# Nanobody mutations against a stress-response A/B barrel protein

The starting design is a 121-residue nanobody (VHH) modelled against the stress-response A/B barrel domain-containing protein from Hyphomicrobiales. Every structure and binding call here is computed, and none is measured.

Target sequence: MTIRHVVLFDYADVPEREIQEVIAGLNALPGKIPEILDWSLTEDLGKRAGSFRYCLIAHFEDMATMERYLAHPEHEKAVARAMPILTRLAEHDHLV

Starting design: QVQLVETGGGLVQPGGSLRLSCTASGFTSSYSWENWVRQAPGKGLEWLSSIYNDSDKTLYADSVKGRFTISRDNAKNTLYLQMNSLQPDDTAVYFCAKLALGDSGIWIVYWGQGTQVTVSS

This is the structural model for those sequences.
């Protein structure tokens, strides 16, 4: 059984280039962090009030593997660079 | 009710030093990341440094590494940025920002009002 890690997040009203730089940094993580089994980072359809702008879905072998990802220097750097323009975030993990 | 207040900005000559403070109040839930961010005139937001609330782990942007030091005093609920060897291109409004868990279980980024730092002869 594997872990599916889901993160929903929004960004502030900032220039699109700044948002895309952060998205590109997140999308670079699968190439840098071998614990990541699958990776999907997609934009919301924009159809419903209250929806988060982005959805990240990643898979890990188990909880210990996911915790190593969360503590990985490249992950921490990507999150730190996102912080100036991040507004809200929700997360959910489950077994598959 | 949540508030972050920066102080310690001002005018300083090139090569000088300043210490910024960010005092937090009204936080009733856990938080993870404390950050310094700046915005130079006509520029976007630039992340400078982070410290994790549960550890001494610190991160720095390459542009300030070796010159700036982030620290905190948990008893005073205050985050600091020691800035040394300041140059004119460090002129900016400096903000603190904190990622904190809101009442509904969603993480929210809270910002201070900013403090002006001007480096000029």
């Amino acid at each position: 059984m594997t872990i599916r890690h889901v993160v929903l997040f929004d960004y502030a009203d900032v220039p699109e280039r700044e948002i895309q730089e952060v998205i590109a940094g997140l999308n670079a993580l699968p190439g840098k962090i071998p614990e990541i089994l699958d990776w999907s980072l997609t934009e919301d359809l924009g159809k419903r009030a209250g929806s988060f702008r982005y959805c990240l879905i990643a898979h890990f072998e188990d909880m210990a593997t996911m915790e190593r990802y969360l503590a990985h220097p490249e992950h921490e750097k990507a999150v730190a660079r996102a912080m100036p323009i991040l507004t809200r975030l929700a997360e959910h993990d489950h077994l598959v | 009710q949540v508030q972050l207040v920066e102080t310690g900005g001002g005018l300083v000559q090139p090569g000088g030093s300043l210490r910024l403070s960010c005092t937090a109040s009204g936080f009733t839930s856990s938080y993870s990341w404390e950050n310094w961010v700046r915005q130079a005139p006509g520029k976007g937001l630039e992340w400078l440094s982070s410290i994790y609330n549960d550890s001494d782990k610190t991160l720095y942007a390459d542009s300030v590494k070796g010159r700036f030091t982030i620290s905190r005093d948990n008893a005073k609920n205050t985050l600091y940025l020691q800035m040394n060897s300041l140059q004119p291109d460090d002129t900016a409004v400096y903000f603190c920002a904190k990622l904190a868990l809101g009442d509904s279980g969603i993480w929210i980024v809270y910002w201070g009002q900013g403090t002006q730092v001007t480096v000029s002869s």

Numbering runs sequentially along each chain and follows no antibody scheme. The binder lies across a helical stretch of the target and the strand that follows it. Its CDR3 runs along that strand, with backbone hydrogen bonds from W107 to target L89 and from V109 to target T87. Binder W107 also hydrogen-bonds to target E91, and binder I106 rests on target F52 and R88.

On the helical stretch, target M83 meets binder N35, L99 and V109, while target P84 sits against framework residues V37, L45, W47 and W111. Binder W33, Y52, K57 and L59 gather around target E76, with K57 forming a salt bridge. This design is the first lead.

Candidate 1. N35R/Y52H/L59Y changes N35, which touches target M83, along with Y52 and L59, which lie against target E76. Y52 also hydrogen-bonds to that glutamate. The variant's affinity is estimated to be far lower than that of the current lead, which stays. The binder cannot be placed reliably, so no new contacts can be read. A long, charged arginine may suit the greasy methionine poorly, but the three effects are not separated.

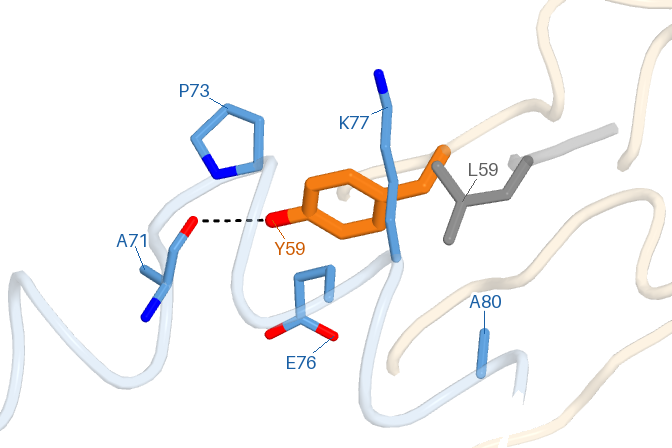
Binder mutation L59Y, with the old side chain in gray, the new one in orange, and target A71, P73, E76, K77 and A80 in blue. In every panel, a dashed line is a polar contact in that particular model; the text follows the consensus of the predictions, so the two can differ.

Candidate 2. V109M lengthens a CDR3 side chain that contacts target M83, L86 and T87. Against the current lead, it is predicted to lose on binding and is set aside. M109 keeps those contacts and the backbone hydrogen bond, and binder L99 now reaches target L86. Target E76, however, loses its contact with binder W33 and its hydrogen bond from Y52. The longer side chain may shift how this version of the binder sits on the helix.

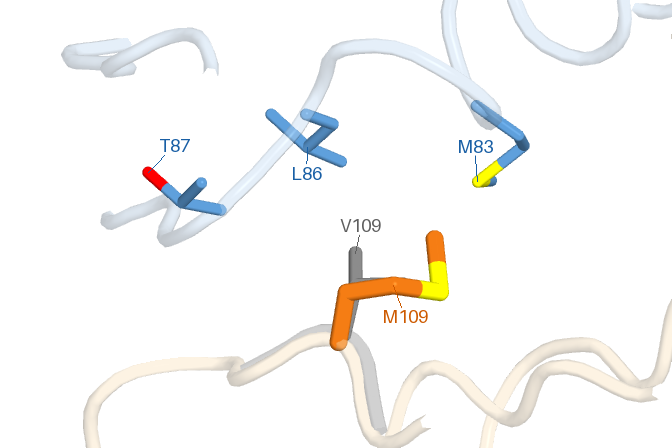
Binder mutation V109M beside target M83, L86 and T87.

Candidate 3. N53T/I108E/V109M combines that methionine with changes at N53, which has no stable target contact, and I108, which only grazes target T87 and R88. The computed classification is strongly affinity-reducing, and the lead is unchanged. No dependable pose emerges, so contacts cannot explain why the loss exceeds that of V109M alone.

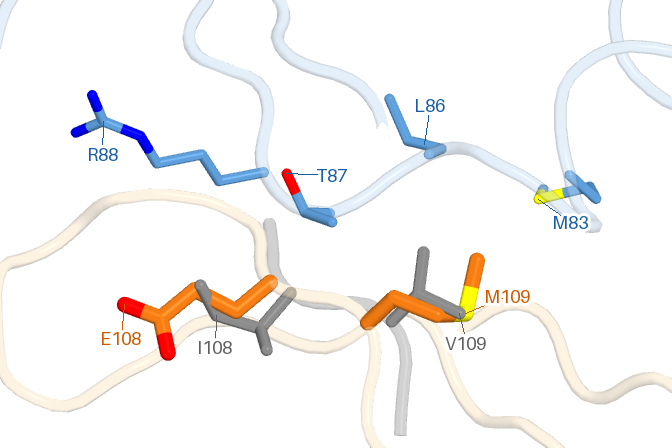
Binder mutations V109M and I108E with target M83, L86, T87 and R88.

Candidate 4. W33I/I108T/V109M alters the same two CDR3 positions and shrinks W33, which spans target E76, V79 and A80. Once these mutations are in the sequence, affinity is expected to be about unchanged, and the lead stays. I33 touches target M83, T108 remains peripheral, and M109 keeps the valine's partners. Again binder L99 gains target L86 and Y52 loses its hydrogen bond. Since V109M alone is unfavorable, one or both companions probably offset it.

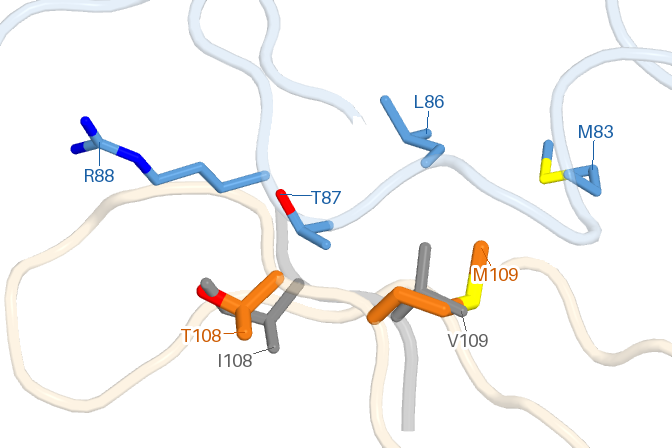
Binder mutations V109M and I108T with target M83, L86, T87 and R88.

Candidate 5. W33I alone replaces the CDR1 ring lying on target E76, V79 and A80 with a compact, branched side chain. If it is made, binding is predicted to be better, and this variant becomes the current lead. I33 only brushes target V79. Binder Y52 loses its hydrogen bond to target E76, and V109 no longer touches target M83. These thinner contacts do not explain the gain, though tryptophan may simply be too bulky against the helix. The Y52 hydrogen bond appears dispensable.

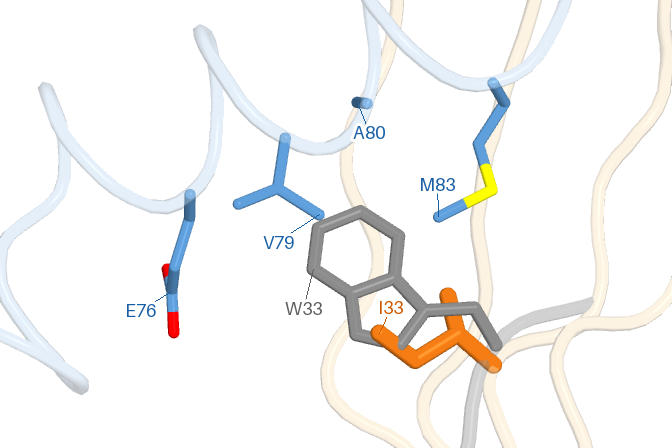
Binder mutation W33I facing target E76, V79, A80 and M83.

Candidate 6. L99F/I108E/V109M changes three CDR3 residues. In the lead, L99 touches target M83 and L89, I108 skims target T87 and R88, and V109 rests on target L86 and T87. With these mutations, the modelled binder appears to bind more tightly, and all three join W33I in the current lead. F99 adds target L86, while M109 adds target M83 and keeps its backbone hydrogen bond. The two larger side chains plausibly fill this hydrophobic patch together, although no mutation can be credited individually. E108 makes only glancing contact, with no salt bridge seen to target R88.

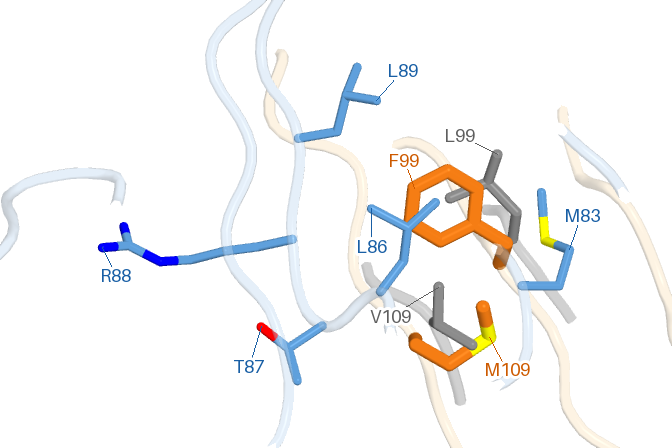
Binder mutations V109M and L99F with target M83, L86, T87, R88 and L89.

Candidate 7. N35W/K57H/E108Y replaces the asparagine against target M83, the lysine paired with target E76, and the glutamate near target T87 and R88. The variant's affinity is estimated to be far below that of the current lead, and it is dropped. W35 still touches target M83 and Y108 settles on target R88. H57 hydrogen-bonds to target E76 without a salt bridge, and binder F99 loses target L86. The lost charge pair or crowding near the methionine could each contribute.

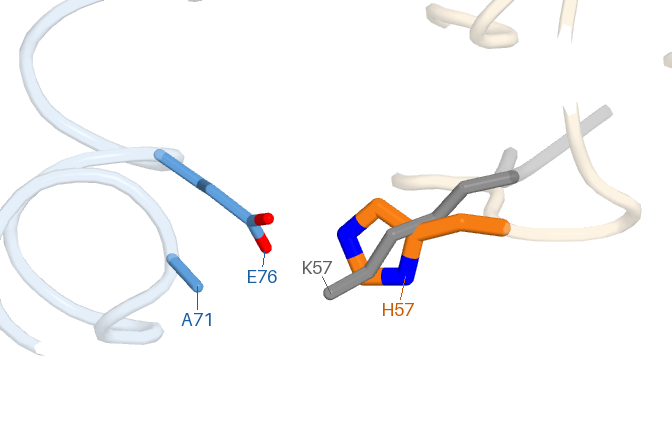
Binder mutation K57H near target A71 and E76.

Candidate 8. I33A/N35H/W107P changes I33, now in light contact with target M83, N35, which rests on it, and W107, which lies against target L89 and pairs with its backbone. Against the current lead, the variant is predicted to lose heavily on binding and is discarded. Its placement is uncertain. Proline has no backbone NH and could disrupt the strand pairing, but the CDR1 changes may also matter.

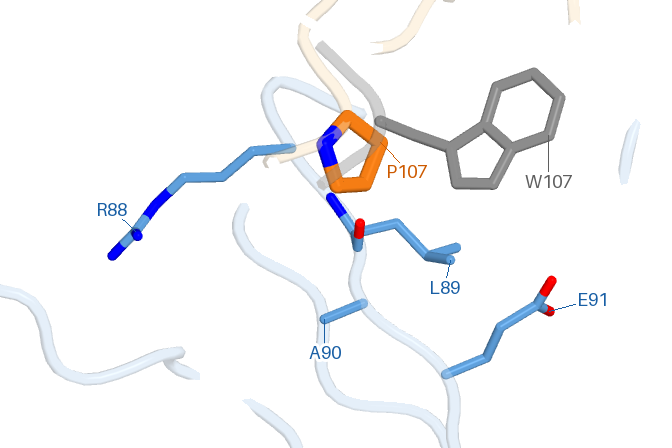
Binder mutation W107P, with the variant laid onto the earlier design's pose, beside target R88, L89, A90 and E91.

Candidate 9. N53T alone exchanges one small polar residue for another at a CDR2 position with no lasting target contact. The computed classification is roughly affinity-neutral, so the lead stays. T53 makes no lasting contact either, which fits a position that contributes little directly to the interface.

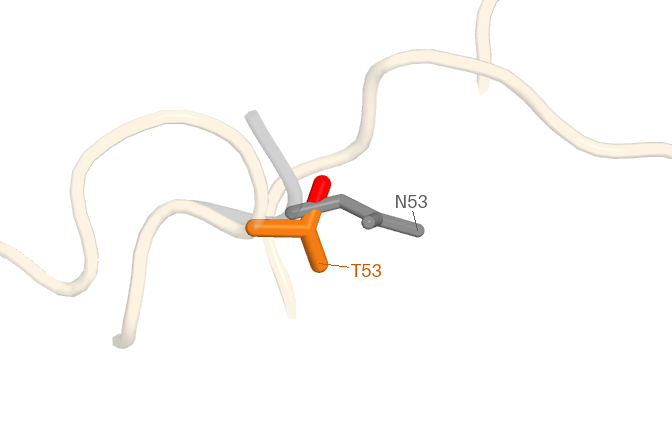
Binder mutation N53T, with no target residue close enough to be drawn.

Candidate 10. G105I adds a branched side chain at a CDR3 glycine that does not consistently touch the target. Once it is in the sequence, affinity is expected to be much lower, and glycine is retained. The prediction gives no trustworthy arrangement of the complex. Lost contacts at this position cannot account for that, but glycine may permit a backbone turn that presents binder W107 to the target strand.

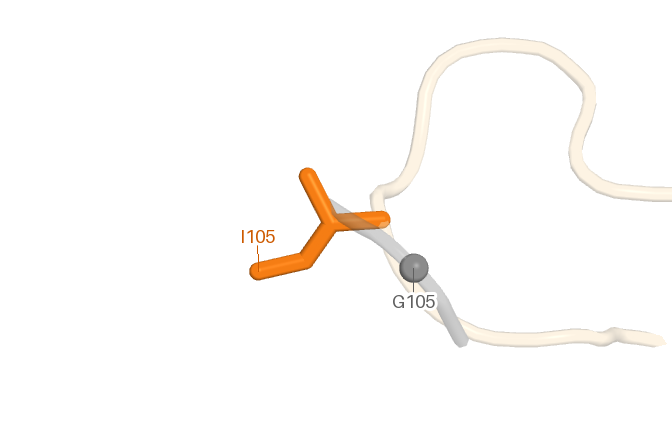
Binder mutation G105I, with no target residue near enough to show.

Candidate 11. N35W/L59N/W107F replaces residues touching target M83, E76 and L89, respectively. If these mutations are made, binding is predicted to be much poorer, and the lead stands. The pose is too uncertain to read. Every candidate changing binder N35 so far enlarges it and fares badly, which suggests limited room, although each also carries other mutations.

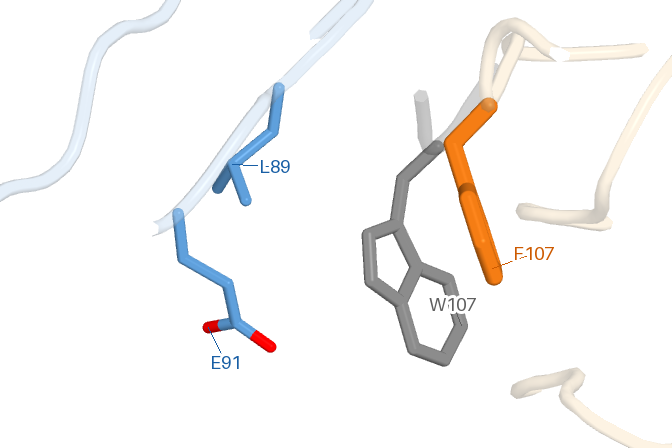
Binder mutation W107F, with the variant overlaid on the earlier design's pose, near target L89 and E91.

Candidate 12. M109Y puts an aromatic ring where methionine lies against target M83, L86 and T87. With it, the modelled binder appears to bind far less tightly, so methionine stays. No reliable complex is obtained. Valine and methionine can both sit here with the backbone hydrogen bond intact, whereas tyrosine may be too broad and rigid for the space.

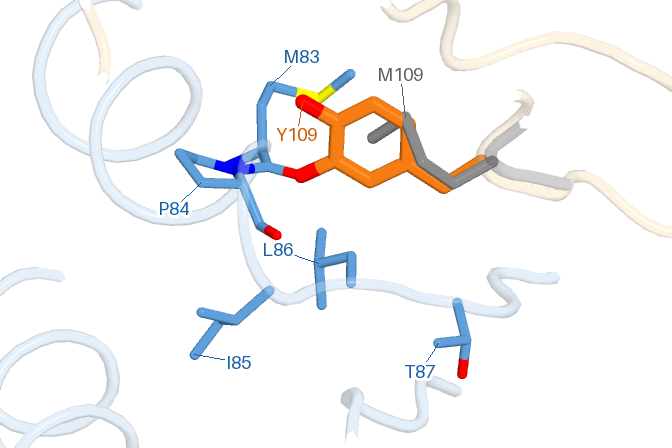
Binder mutation M109Y with target M83, P84, I85, L86 and T87.

Candidate 13. Y52F/L59Y/F99E changes Y52, now just brushing target E76 and V79, L59, which contacts target E76, and F99, which covers target M83, L86 and L89. Affinity is estimated to be far lower than that of the current lead, which is kept. New contacts cannot be assigned with confidence. Burying a carboxylate in the hydrophobic patch is a likely cost, though L59Y, shared with candidate 1, may contribute.

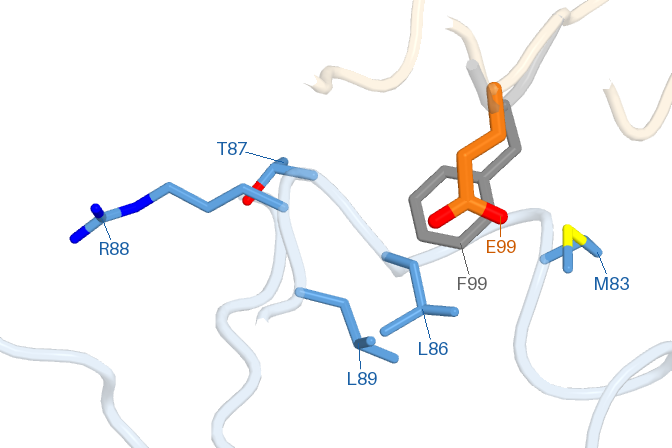
Binder mutation F99E, with the variant laid onto the earlier design's pose, beside target M83, L86, T87, R88 and L89.

Candidate 14. Y31I/N53T/D56G changes one CDR1 and two CDR2 residues, none in steady contact with the target. Against the current lead, it is predicted to win on binding, and all three mutations are carried forward. The new residues make no steady contact either, so the contacts leave the gain unexplained. Because N53T alone is about neutral, Y31I, D56G or the combination may be acting through loop shape.

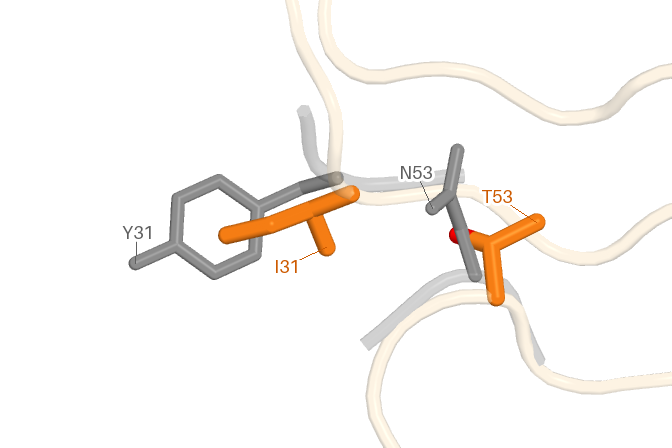
Binder mutations Y31I and N53T, with no target residue close enough to be drawn.

Candidate 15. S50A/L59M/W107V alters S50, which has no stable target contact, L59 against target E76, and W107 against target L89. The computed classification is strongly affinity-reducing, and the lead is unchanged. The binder finds no convincing position. Valine can still form backbone hydrogen bonds, so losing the broad tryptophan ring may be the cost, but the CDR2 mutations cannot be excluded.

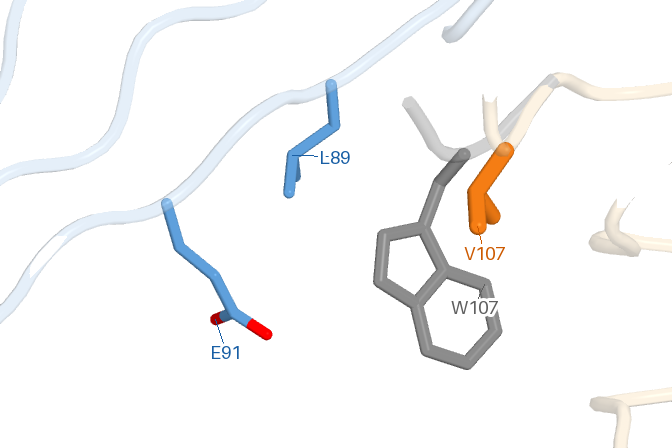
Binder mutation W107V, with the variant overlaid on the earlier design's pose, near target L89 and E91.

Candidate 16. F99N replaces the ring covering target M83, L86 and L89 with a small polar amide. Once it is in the sequence, affinity is expected to be much lower, and phenylalanine is kept. The complex cannot be modelled with confidence. Leucine and phenylalanine are both accommodated here, while the asparagine and glutamate variants fare badly, so the position probably needs a hydrophobic side chain.

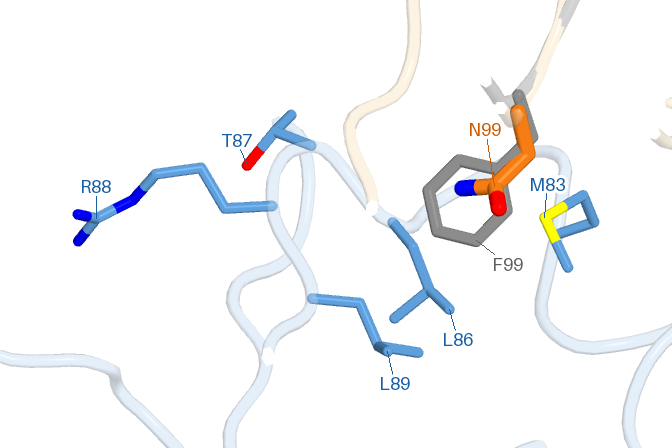
Binder mutation F99N with target M83, L86, T87, R88 and L89.

The best design overall is candidate 14, which carries Y31I/W33I/N53T/D56G/L99F/I108E/V109M. It is predicted to bind far better than the starting design, and its interface is modelled with confidence.

Final design: QVQLVETGGGLVQPGGSLRLSCTASGFTSSISIENWVRQAPGKGLEWLSSIYTDSGKTLYADSVKGRFTISRDNAKNTLYLQMNSLQPDDTAVYFCAKFALGDSGIWEMYWGQGTQVTVSS

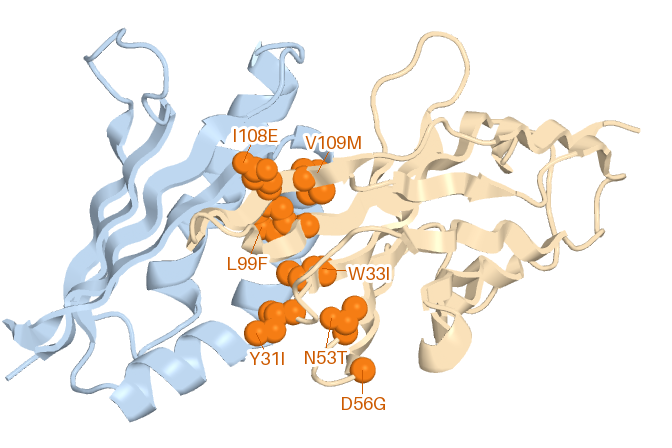
The whole final complex, with the target in pale blue, the binder in pale orange, and side chains that differ from the start as orange spheres.

The predictions favor a binder that covers target M83, L86 and L89 with hydrophobic side chains while pairing with the backbone of target T87 and L89. Binder F99, W107 and M109 do this work, and the compact I33 and N35 complete the surround of target M83. Framework L45, W47 and W111 enclose target P84, and binder K57, flanked by L59, supplies a positive charge for target E76. These framework and CDR2 contacts are present from the start, though none is tested alone.

Single mutations argue against a small polar residue at binder position 99, tyrosine at 109, the original tryptophan at 33, and a bulky replacement for G105. Enlarging N35 or replacing K57, L59 or W107 also looks unfavorable, but that evidence comes only from combinations. The predicted preferences also depend on the surrounding sequence: N53T/I108E/V109M fares very poorly on the starting design, yet all three mutations appear in the best one, alongside a smaller residue at 33 and an aromatic ring at 99.